Target, a TetR family transcriptional regulator from Streptomyces: MSPQTGFRETQRRRTRRALLDAALSEMTERSLGSLGLREVTRAAGVAPTAFYRHFRGMDELGTVLVEEALASLDDTVRDVLATTGDAGRRGDAVVQLVAELVRSRPAHVRFLVRERHGGVPAVREAIAGQLDRLAEETAVALGADPVSAGWDAADVTMLSRLLVDHMFMTASAFLAASLRGEDWSAATRTARAQLRLIHLGRAHWPG

Starting antibody Fv, numbered sequentially along each chain: VH: QVQLVQSGAEVKKPGASVKVSCKASGYIYANDDINWVRQAPGQGLEWMGLIKFDDGSTNYAQKLQGRVTMTTDTSTSTAYMELRSLRSDDTAVYYCARLNFIGLFKYWGQGTLVTVSS VL: DIQMTQSPSSLSASVGDRVTITCKASQNIEERLGWYQQKPGKAPKRLIYSAEFLLSGVPSRFSGSGSGTEFTLTISNLQPEDFATYYCQQYEEPPLTFGQGTKLEIK

In silico complex, binder last:
């Protein structure tokens, strides 16, 4: 690749990154649906026409942010679910994983929490798709656990969805604690206790 | 599955430069970093710097500022590390590595031995 | 830059022993510390993240603890495959820095 071609590609990627960062920054207290293209381009320091070289509209920009927010999460979740030790230690590890996600990508997580049930259909669907994939990975791990031996497929699916929803709720609780100026110790204790309660119930399911 | 495959060993004279390649296969996320870590014979691991695939931005170890350049070619999913004005104490195995989102190096290249001798 | 100091630099032990390796950060890194194992001629392999959580494929005889500035890696019931060099690494902030390593040798 010639130096001129490499320079233009690098500059194009930097412009795309600037647009994504500007949108995240503008959404600190706003939804995606309330944010206009011109606000994003102004904050990124680029012309409005530059936006269309990268995104067809704000909906597509939003779906790229969903992908970024959850990038590598399925691979990392698989690593954590495969850890040795008992279910209690695995639950604690999952809560720590959620904490690390919120620490490393707070603006993205805030965006996900707000937009999961927000007014932009393409973004809602992108979030749901990513959470469905995570639930599928979780269901595989649950199916391999002797505690769930003999569970029918519908119950394994129900539990995997519950655990994914728990992760999402825990992320939201960490963000809420930060907004109140609180550390995460209480939210962490609650999330871990909830997983212990679920684990105790698993041992006796279906009843 | 992610794999990182590096270019082969190099022998260089003091004052020369070396450019090591690191080809990534498997899925690459837009916000991924390629990090470079080197290890001199019998010594520990030394972080050299990183480059982001998404915009080509770099962060170099202060000790190496001015001598190192990291680049990417996104069409081939390849990262490059060039070290200039080589000295004998630059003799090392050079690794490329990718972080997971937690901040740990999960994926490592096989290493490239660079020997600097007169 | 955050400096990571490991001790001891080398350690001799027998199969079945219990060993402890320590890592000290020059400033508070909370729990953002990982542990790696490296065998000769190979790239490092992750063992532990967030000071205490084992990664996949790591035997339960490995354990980690600590927060703030002081951290430990403990290996119980040493096995022949555990004789390697061990590194800590902080990921609080760039530059991502490693401890200087602890070589664990068979007695």
């Amino acid at each position: 690749m010639s130096p001129q071609t490499g320079f233009r590609e690098t500059q194009r990627r930097r412009t795309r990154r600037a647009l994504l960062d500007a949108a995240l920054s503008e959404m600190t207290e706003r939804s995606l649906g309330s944010l206009g293209l011109r606000e994003v381009t102004r904050a990124a320091g680029v012309a409005p026409t530059a936006f269309y070289r990268h995104f067809r509209g704000m909906d597509e920009l939003g779906t790229v942010l969903v992908e970024e927010a959850l990038a590598s999460l399925d691979d990392t979740v698989r690593d954590v679910l495969a850890t040795t030790g008992d279910a209690g230690r695995r639950g604690d590890a999952v809560v720590q994983l959620v904490a690390e996600l919120v620490r490393s990508r707070p603006a993205h997580v805030r965006f996900l929490v707000r937009e999961r049930h927000g007014g932009v259909p393409a973004v809602r669907e992108a979030i749901a798709g990513q959470l469905d994939r995570l639930a599928e990975e979780t269901a595989v791990a649950l199916g391999a656990d002797p505690v769930s031996a003999g569970w029918d497929a519908a119950d394994v699916t129900m539990l995997s969805r519950l655990l994914v929803d728990h992760m999402f709720m825990t992320a939201s609780a960490f963000l809420a604690a930060s907004l109140r100026g609180e550390d995460w110790s209480a939210a962490t204790r609650t999330a871990r206790a909830q997983l212990r309660l679920i684990h105790l119930g698993r041992a006796h399911w279906p009843g | 599955q992610v794999q990182l495959v590096q270019s082969g060993a190099e022998v260089k004279k003091p004052g020369a430069s070396v450019k090591v390649s690191c080809k990534a296969s498997g899925y690459i996320y837009a916000n991924d970093d390629i990090n470079w870590v080197r290890q001199a014979p019998g010594q520990g691991l030394e972080w050299m710097g990183l480059i982001k695939f998404d915009d080509g931005s770099t962060n170099y170890a202060q000790k190496l500022q001015g001598r190192v350049t990291m680049t990417t070619d996104t069409s081939t999913s390849t990262a490059y590390m060039e070290l200039r004005s080589l000295r004998s104490d630059d003799t090392a195995v050079y690794y490329c590595a990718r972080l997971n989102f937690i901040g740990l190096f999960k994926y490592w290249g096989q290493g490239t031995l660079v020997t600097v001798s007169s | 830059d955050i400096q990571m100091t490991q001790s001891p630099s080398s350690l001799s032990a027998s199969v079945g022993d219990r060993v402890t390796i320590t890592c000290k950060a020059s400033q508070n890194i909370e729990e953002r510390l990982g542990w790696y194992q490296q065998k000769p001629g190979k790239a490092p392999k992750r063992l532990i993240y967030s000071a205490e959580f084992l990664l996949s494929g790591v035997p339960s005889r490995f354990s980690g603890s600590g927060s703030g500035t002081e951290f430990t890696l403990t290996i119980s019931n040493l096995q022949p495959e555990d004789f390697a060099t061990y590194y800590c690494q902080q990921y609080e902030e760039p530059p991502l820095t490693f401890g200087q390593g602890t070589k664990l040798e068979i007695k």

The structures and binding effects described here are computed predictions, not measurements.

## Candidate 1

Q: What do heavy-chain D54H/G56Q and light-chain F53Q do together?

A: Predicted binding is much weaker. The edits remove heavy-chain Asp54, which pairs with target Arg17, and light-chain Phe53, which lies against target Asp92, Ala93 and Gln96. Either loss could matter, as could enlarging heavy-chain Gly56, but no reliable pose emerges to distinguish them.

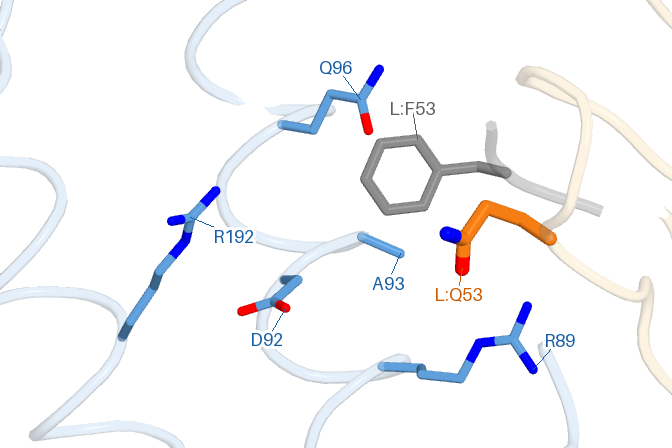
Light-chain F53Q near target Asp92, Ala93 and Gln96, with the old side chain gray, the new one orange and target residues blue. Only one of the repeated predictions is pictured each time, with dashes for its possible hydrogen bonds; only those that persist from model to model count as bonds in the text.

## Candidate 2

Q: How does heavy-chain D55K fare with light-chain E31D/S50N?

A: They weaken predicted binding sharply, leaving the pose uncertain. Lysine replaces an acid beside target Arg14 and Arg17, inviting repulsion. The light-chain edits alter two hydrogen-bond partners of target Gln96. No single edit can be blamed.

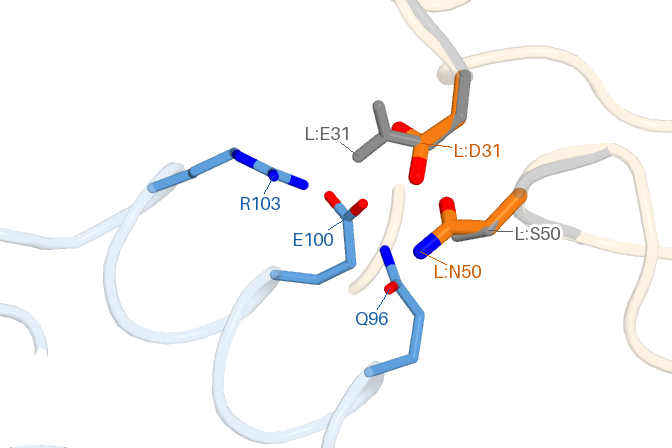
Light-chain E31D/S50N overlaid on the earlier pose, near target Gln96, Glu100 and Arg103.

## Candidate 3

Q: What follows from heavy-chain F101Y in CDR-H3?

A: Much weaker binding is predicted. Phe101 nestles among target Leu73, Thr76, Leu97, Glu100, Leu101 and Arg105. Tyrosine gains hydrogen bonds, including to target Ser104, but loses packing against Leu73 and Glu100, and binder links to target Arg17, Ala93 and Gln96 break elsewhere. This leucine-rich site probably accommodates a hydroxyl poorly.

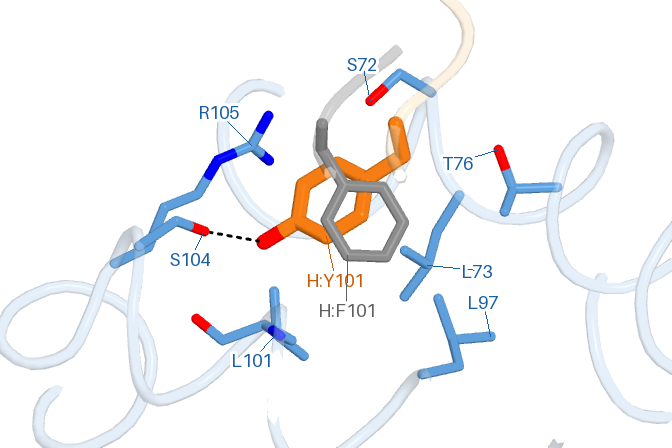
Heavy-chain F101Y among target Leu73, Thr76, Leu97, Leu101 and Ser104.

## Candidate 4

Q: What is the effect of light-chain R32Q/Y49P/S50D?

A: Predicted binding becomes far weaker, with no dependable pose. Replacing Arg32 removes a like charge near target Arg103, but proline discards Tyr49's contacts with target Val80 and Ala93. Aspartate also puts an acid where Ser50 hydrogen-bonds to target Glu100. These possible costs cannot be separated.

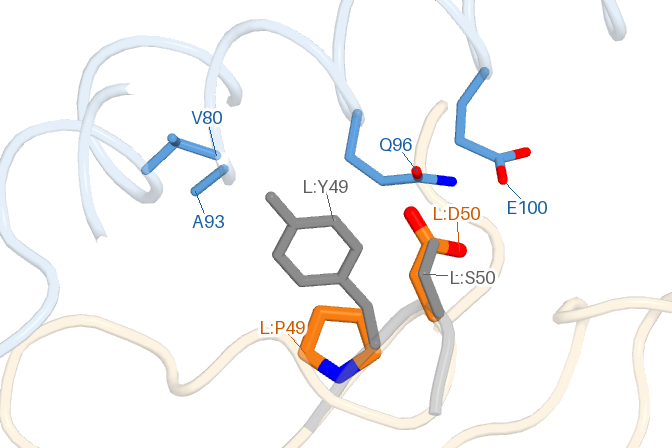
Light-chain Y49P/S50D overlaid on the earlier pose, near target Val80, Ala93, Gln96 and Glu100.

## Candidate 5

Q: How does heavy-chain D32P in CDR-H1 compare?

A: Predicted binding is weaker. Asp32 only grazes target Ser72, and proline makes no lasting contact. So small a loss explains little; proline may instead constrain the loop unfavorably.

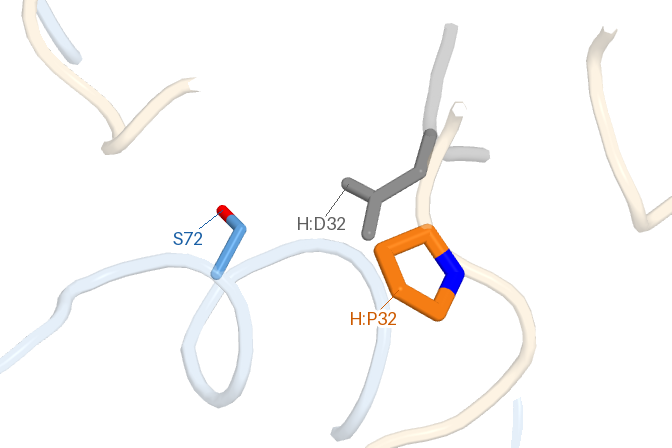
Heavy-chain D32P near target Ser72.

## Candidate 6

Q: What happens with heavy-chain F53I/G56Q and light-chain F53M?

A: The model predicts far weaker binding and settles on no clear pose. Heavy-chain Phe53 binds target Arg13 through its backbone, which isoleucine could in principle do too. Methionine removes the light-chain ring beside target Ala93 and Gln96. As in candidate 1, that loss accompanies G56Q, so neither is isolated.

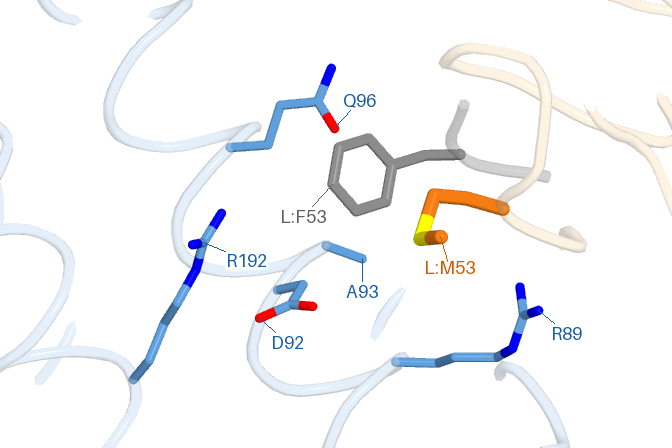
Light-chain F53M near target Asp92, Ala93 and Gln96.

## Candidate 7

Q: What does light-chain L54W in CDR-L2 do?

A: It weakens predicted binding. Leu54 just brushes target Thr83, whereas tryptophan presses against both Thr83 and Arg89. Meanwhile, light-chain Glu52 loses its salt bridge to that arginine, suggesting that the added bulk disrupts a more useful interaction.

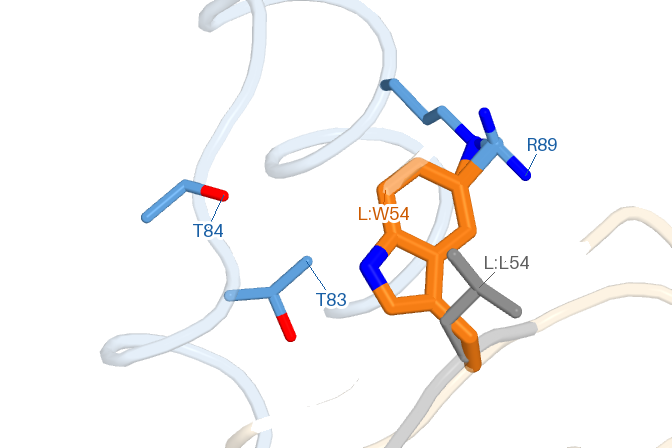
Light-chain L54W beside target Thr83, Thr84 and Arg89.

## Candidate 8

Q: How does light-chain Y91W in CDR-L3 fare?

A: Predicted binding is stronger, and this becomes the current lead. Tyr91 hardly reaches target Glu100, while the larger tryptophan rests against it, plausibly covering its aliphatic stem. That appears to outweigh lost packing between heavy-chain Ile102 and target Leu97.

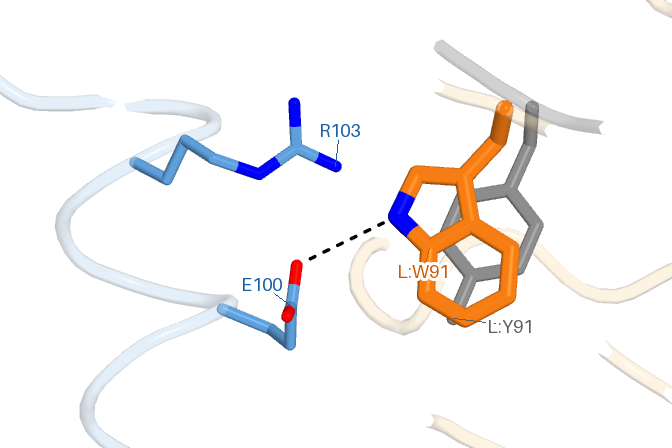
Light-chain Y91W near target Glu100 and Arg103.

## Candidate 9

Q: What follows from light-chain P94Y in the same loop?

A: Stronger binding is predicted, so P94Y joins Y91W in the current lead. Neither proline nor tyrosine holds a contact with the target, but nearby light-chain Glu92 gains a salt bridge to target Arg103. The benefit may be indirect, through loop shape.

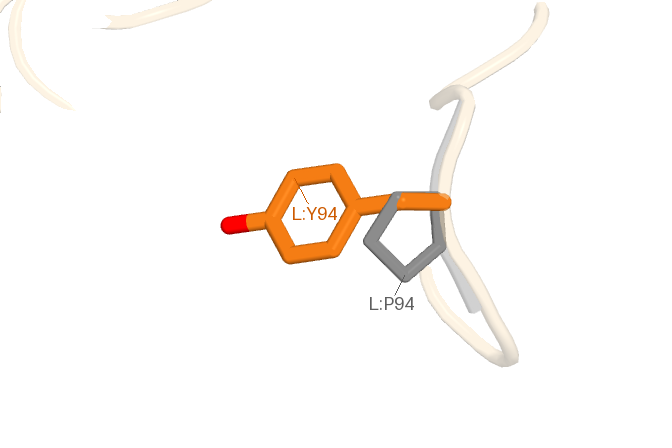
Light-chain P94Y, with no target residue close enough to draw.

## Candidate 10

Q: What is the effect of heavy-chain G56W in CDR-H2?

A: Predicted binding is about the same, and the current lead stays. Glycine skims target Arg13 and Arg14; tryptophan spreads over target Met1, Glu9, Thr10 and Arg13. Target Arg13 and Arg103 also exchange binder partners. There is room here, but filling it brings no evident gain.

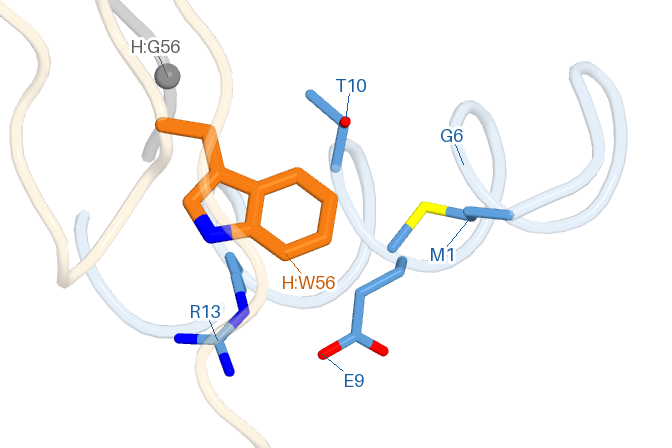
Heavy-chain G56W beside target Met1, Glu9, Thr10 and Arg13.

## Candidate 11

Q: How does heavy-chain F101N compare with the current lead?

A: Predicted binding is far weaker, and no trustworthy pose remains. Small, polar asparagine probably cannot replace the ring's packing against target Leu73, Leu97 and Leu101. Together with F101Y, this suggests the site needs nonpolar bulk.

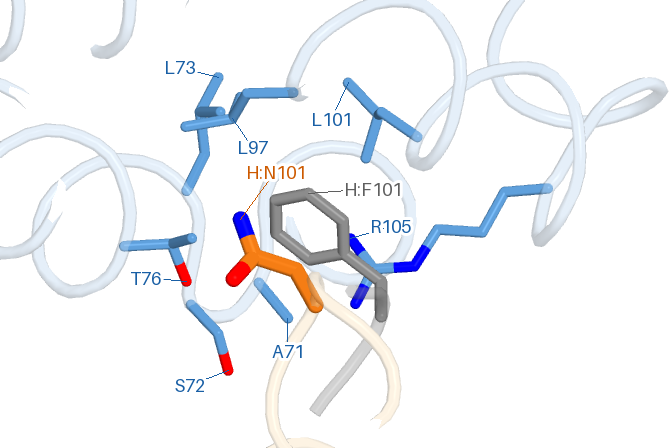
Heavy-chain F101N overlaid on the earlier pose, among target Leu73, Thr76, Leu97 and Leu101.

## Candidate 12

Q: What do heavy-chain Y29G/N31K and light-chain R32W do together?

A: The result is much weaker predicted binding, with an unresolved pose. Glycine removes Tyr29's packing on target Ala71 and Ser72. Lysine lengthens the side chain beside target Glu68, and tryptophan adds bulk near target Arg103. Their individual effects are unknown.

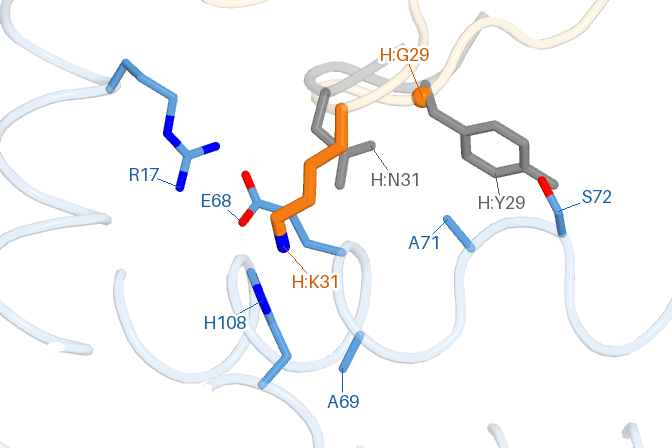
Heavy-chain Y29G/N31K overlaid on the earlier pose, near target Glu68, Ala71 and Ser72.

## Candidate 13

Q: What happens with light-chain E92D?

A: Predicted binding is essentially unchanged, and the edit is not kept. Glu92 makes a salt bridge and a backbone hydrogen bond to target Arg103; the shorter aspartate keeps neither. These contacts therefore seem dispensable, and are a doubtful explanation for P94Y's benefit.

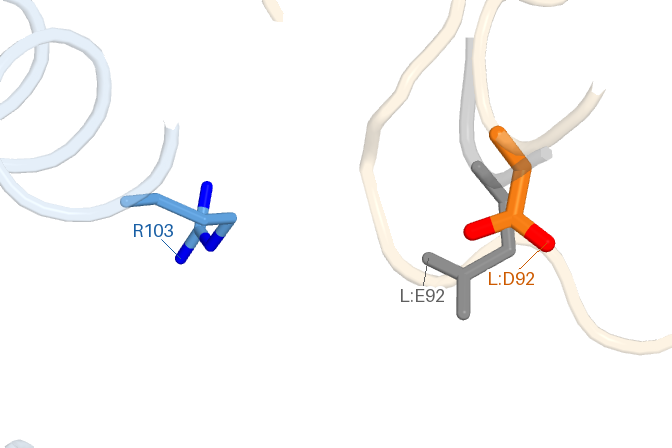
Light-chain E92D near target Arg103.

## Candidate 14

Q: What does heavy-chain F53L do?

A: It leaves predicted binding about level, so the current lead stands. Both residues hydrogen-bond to target Arg13 through the backbone, which likely explains why the ring is not needed.

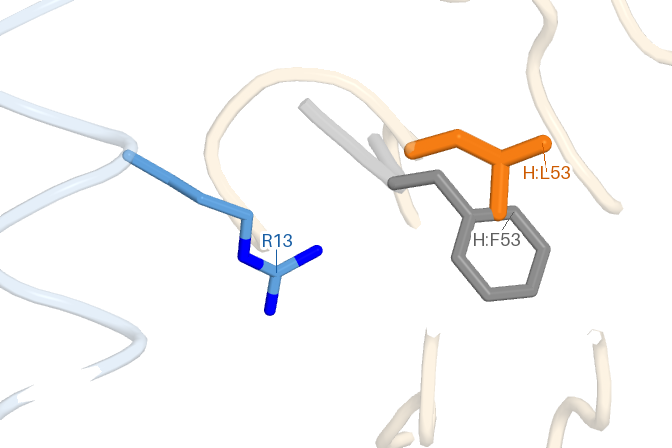
Heavy-chain F53L beside target Arg13.

## Candidate 15

Q: How does heavy-chain A30T/G56A/I102F fare?

A: Predicted binding is stronger, and all three edits enter the current lead. Ile102 packs only against target Thr76, whereas phenylalanine also reaches Gln96, Leu97 and Glu100. Binder Thr30 has no stable contact, and Ala56 touches the target only lightly. Elsewhere, heavy-chain Asp32 gains a hydrogen bond to target Ser72 and Phe101 gains one to Thr76, while some contacts with target arginines fade. The new ring is a plausible contributor, but is not tested alone.

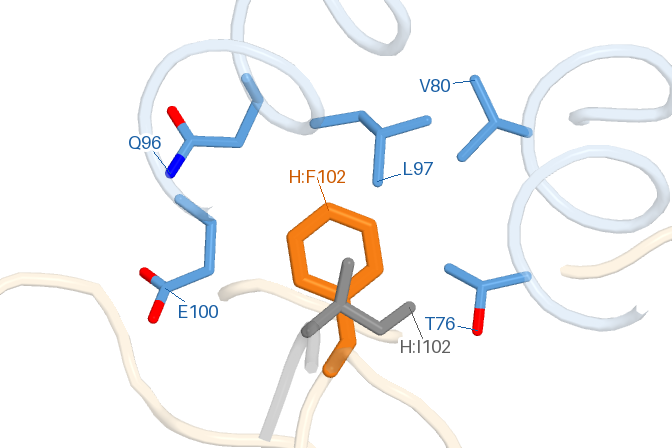
Heavy-chain I102F among target Thr76, Gln96, Leu97 and Glu100.

## What the target wants

The best design combines light-chain Y91W/P94Y with heavy-chain A30T/G56A/I102F. Its modelled interface is confident, and its predicted binding is much stronger than the starting design's.

Final sequences: VH: QVQLVQSGAEVKKPGASVKVSCKASGYIYTNDDINWVRQAPGQGLEWMGLIKFDDASTNYAQKLQGRVTMTTDTSTSTAYMELRSLRSDDTAVYYCARLNFFGLFKYWGQGTLVTVSS VL: DIQMTQSPSSLSASVGDRVTITCKASQNIEERLGWYQQKPGKAPKRLIYSAEFLLSGVPSRFSGSGSGTEFTLTISNLQPEDFATYYCQQWEEYPLTFGQGTKLEIK

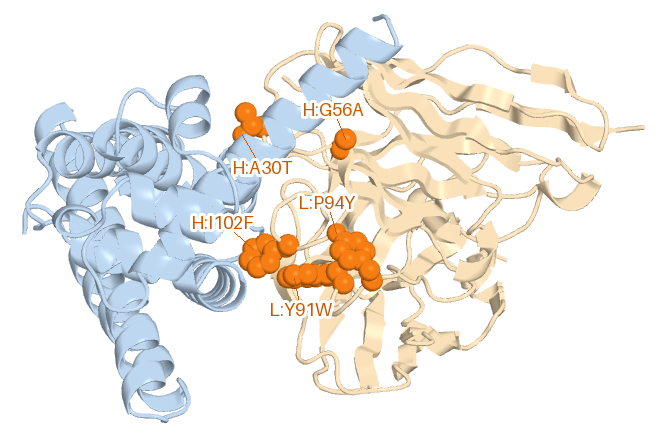
The final complex, with the target pale blue, the binder pale orange and side chains that differ from the start as orange spheres.

The predictions favor nonpolar aromatic packing on the target helices bearing Leu73, Thr76, Leu97, Glu100 and Leu101. Heavy-chain Phe101 has the clearest support, with Phe102 alongside and light-chain Trp91 against target Glu100. Light-chain Tyr94 helps without a direct contact.

Around this core, the model pairs complementary charges: heavy-chain Lys106 and light-chain Arg46 with target Asp79, light-chain Glu52 with target Arg89, and light-chain Glu30 and Glu31 with target Arg103. Heavy-chain Tyr29 and light-chain Tyr49 and Phe53 add packing and seem prudent to keep, though they are changed only in combinations. Heavy-chain positions 53 and 56 and light-chain position 92 tolerate the single edits tried.

The predictions disfavor polar groups at heavy-chain position 101, proline at heavy-chain position 32, and tryptophan at light-chain position 54, where extra contact comes with a lost salt bridge.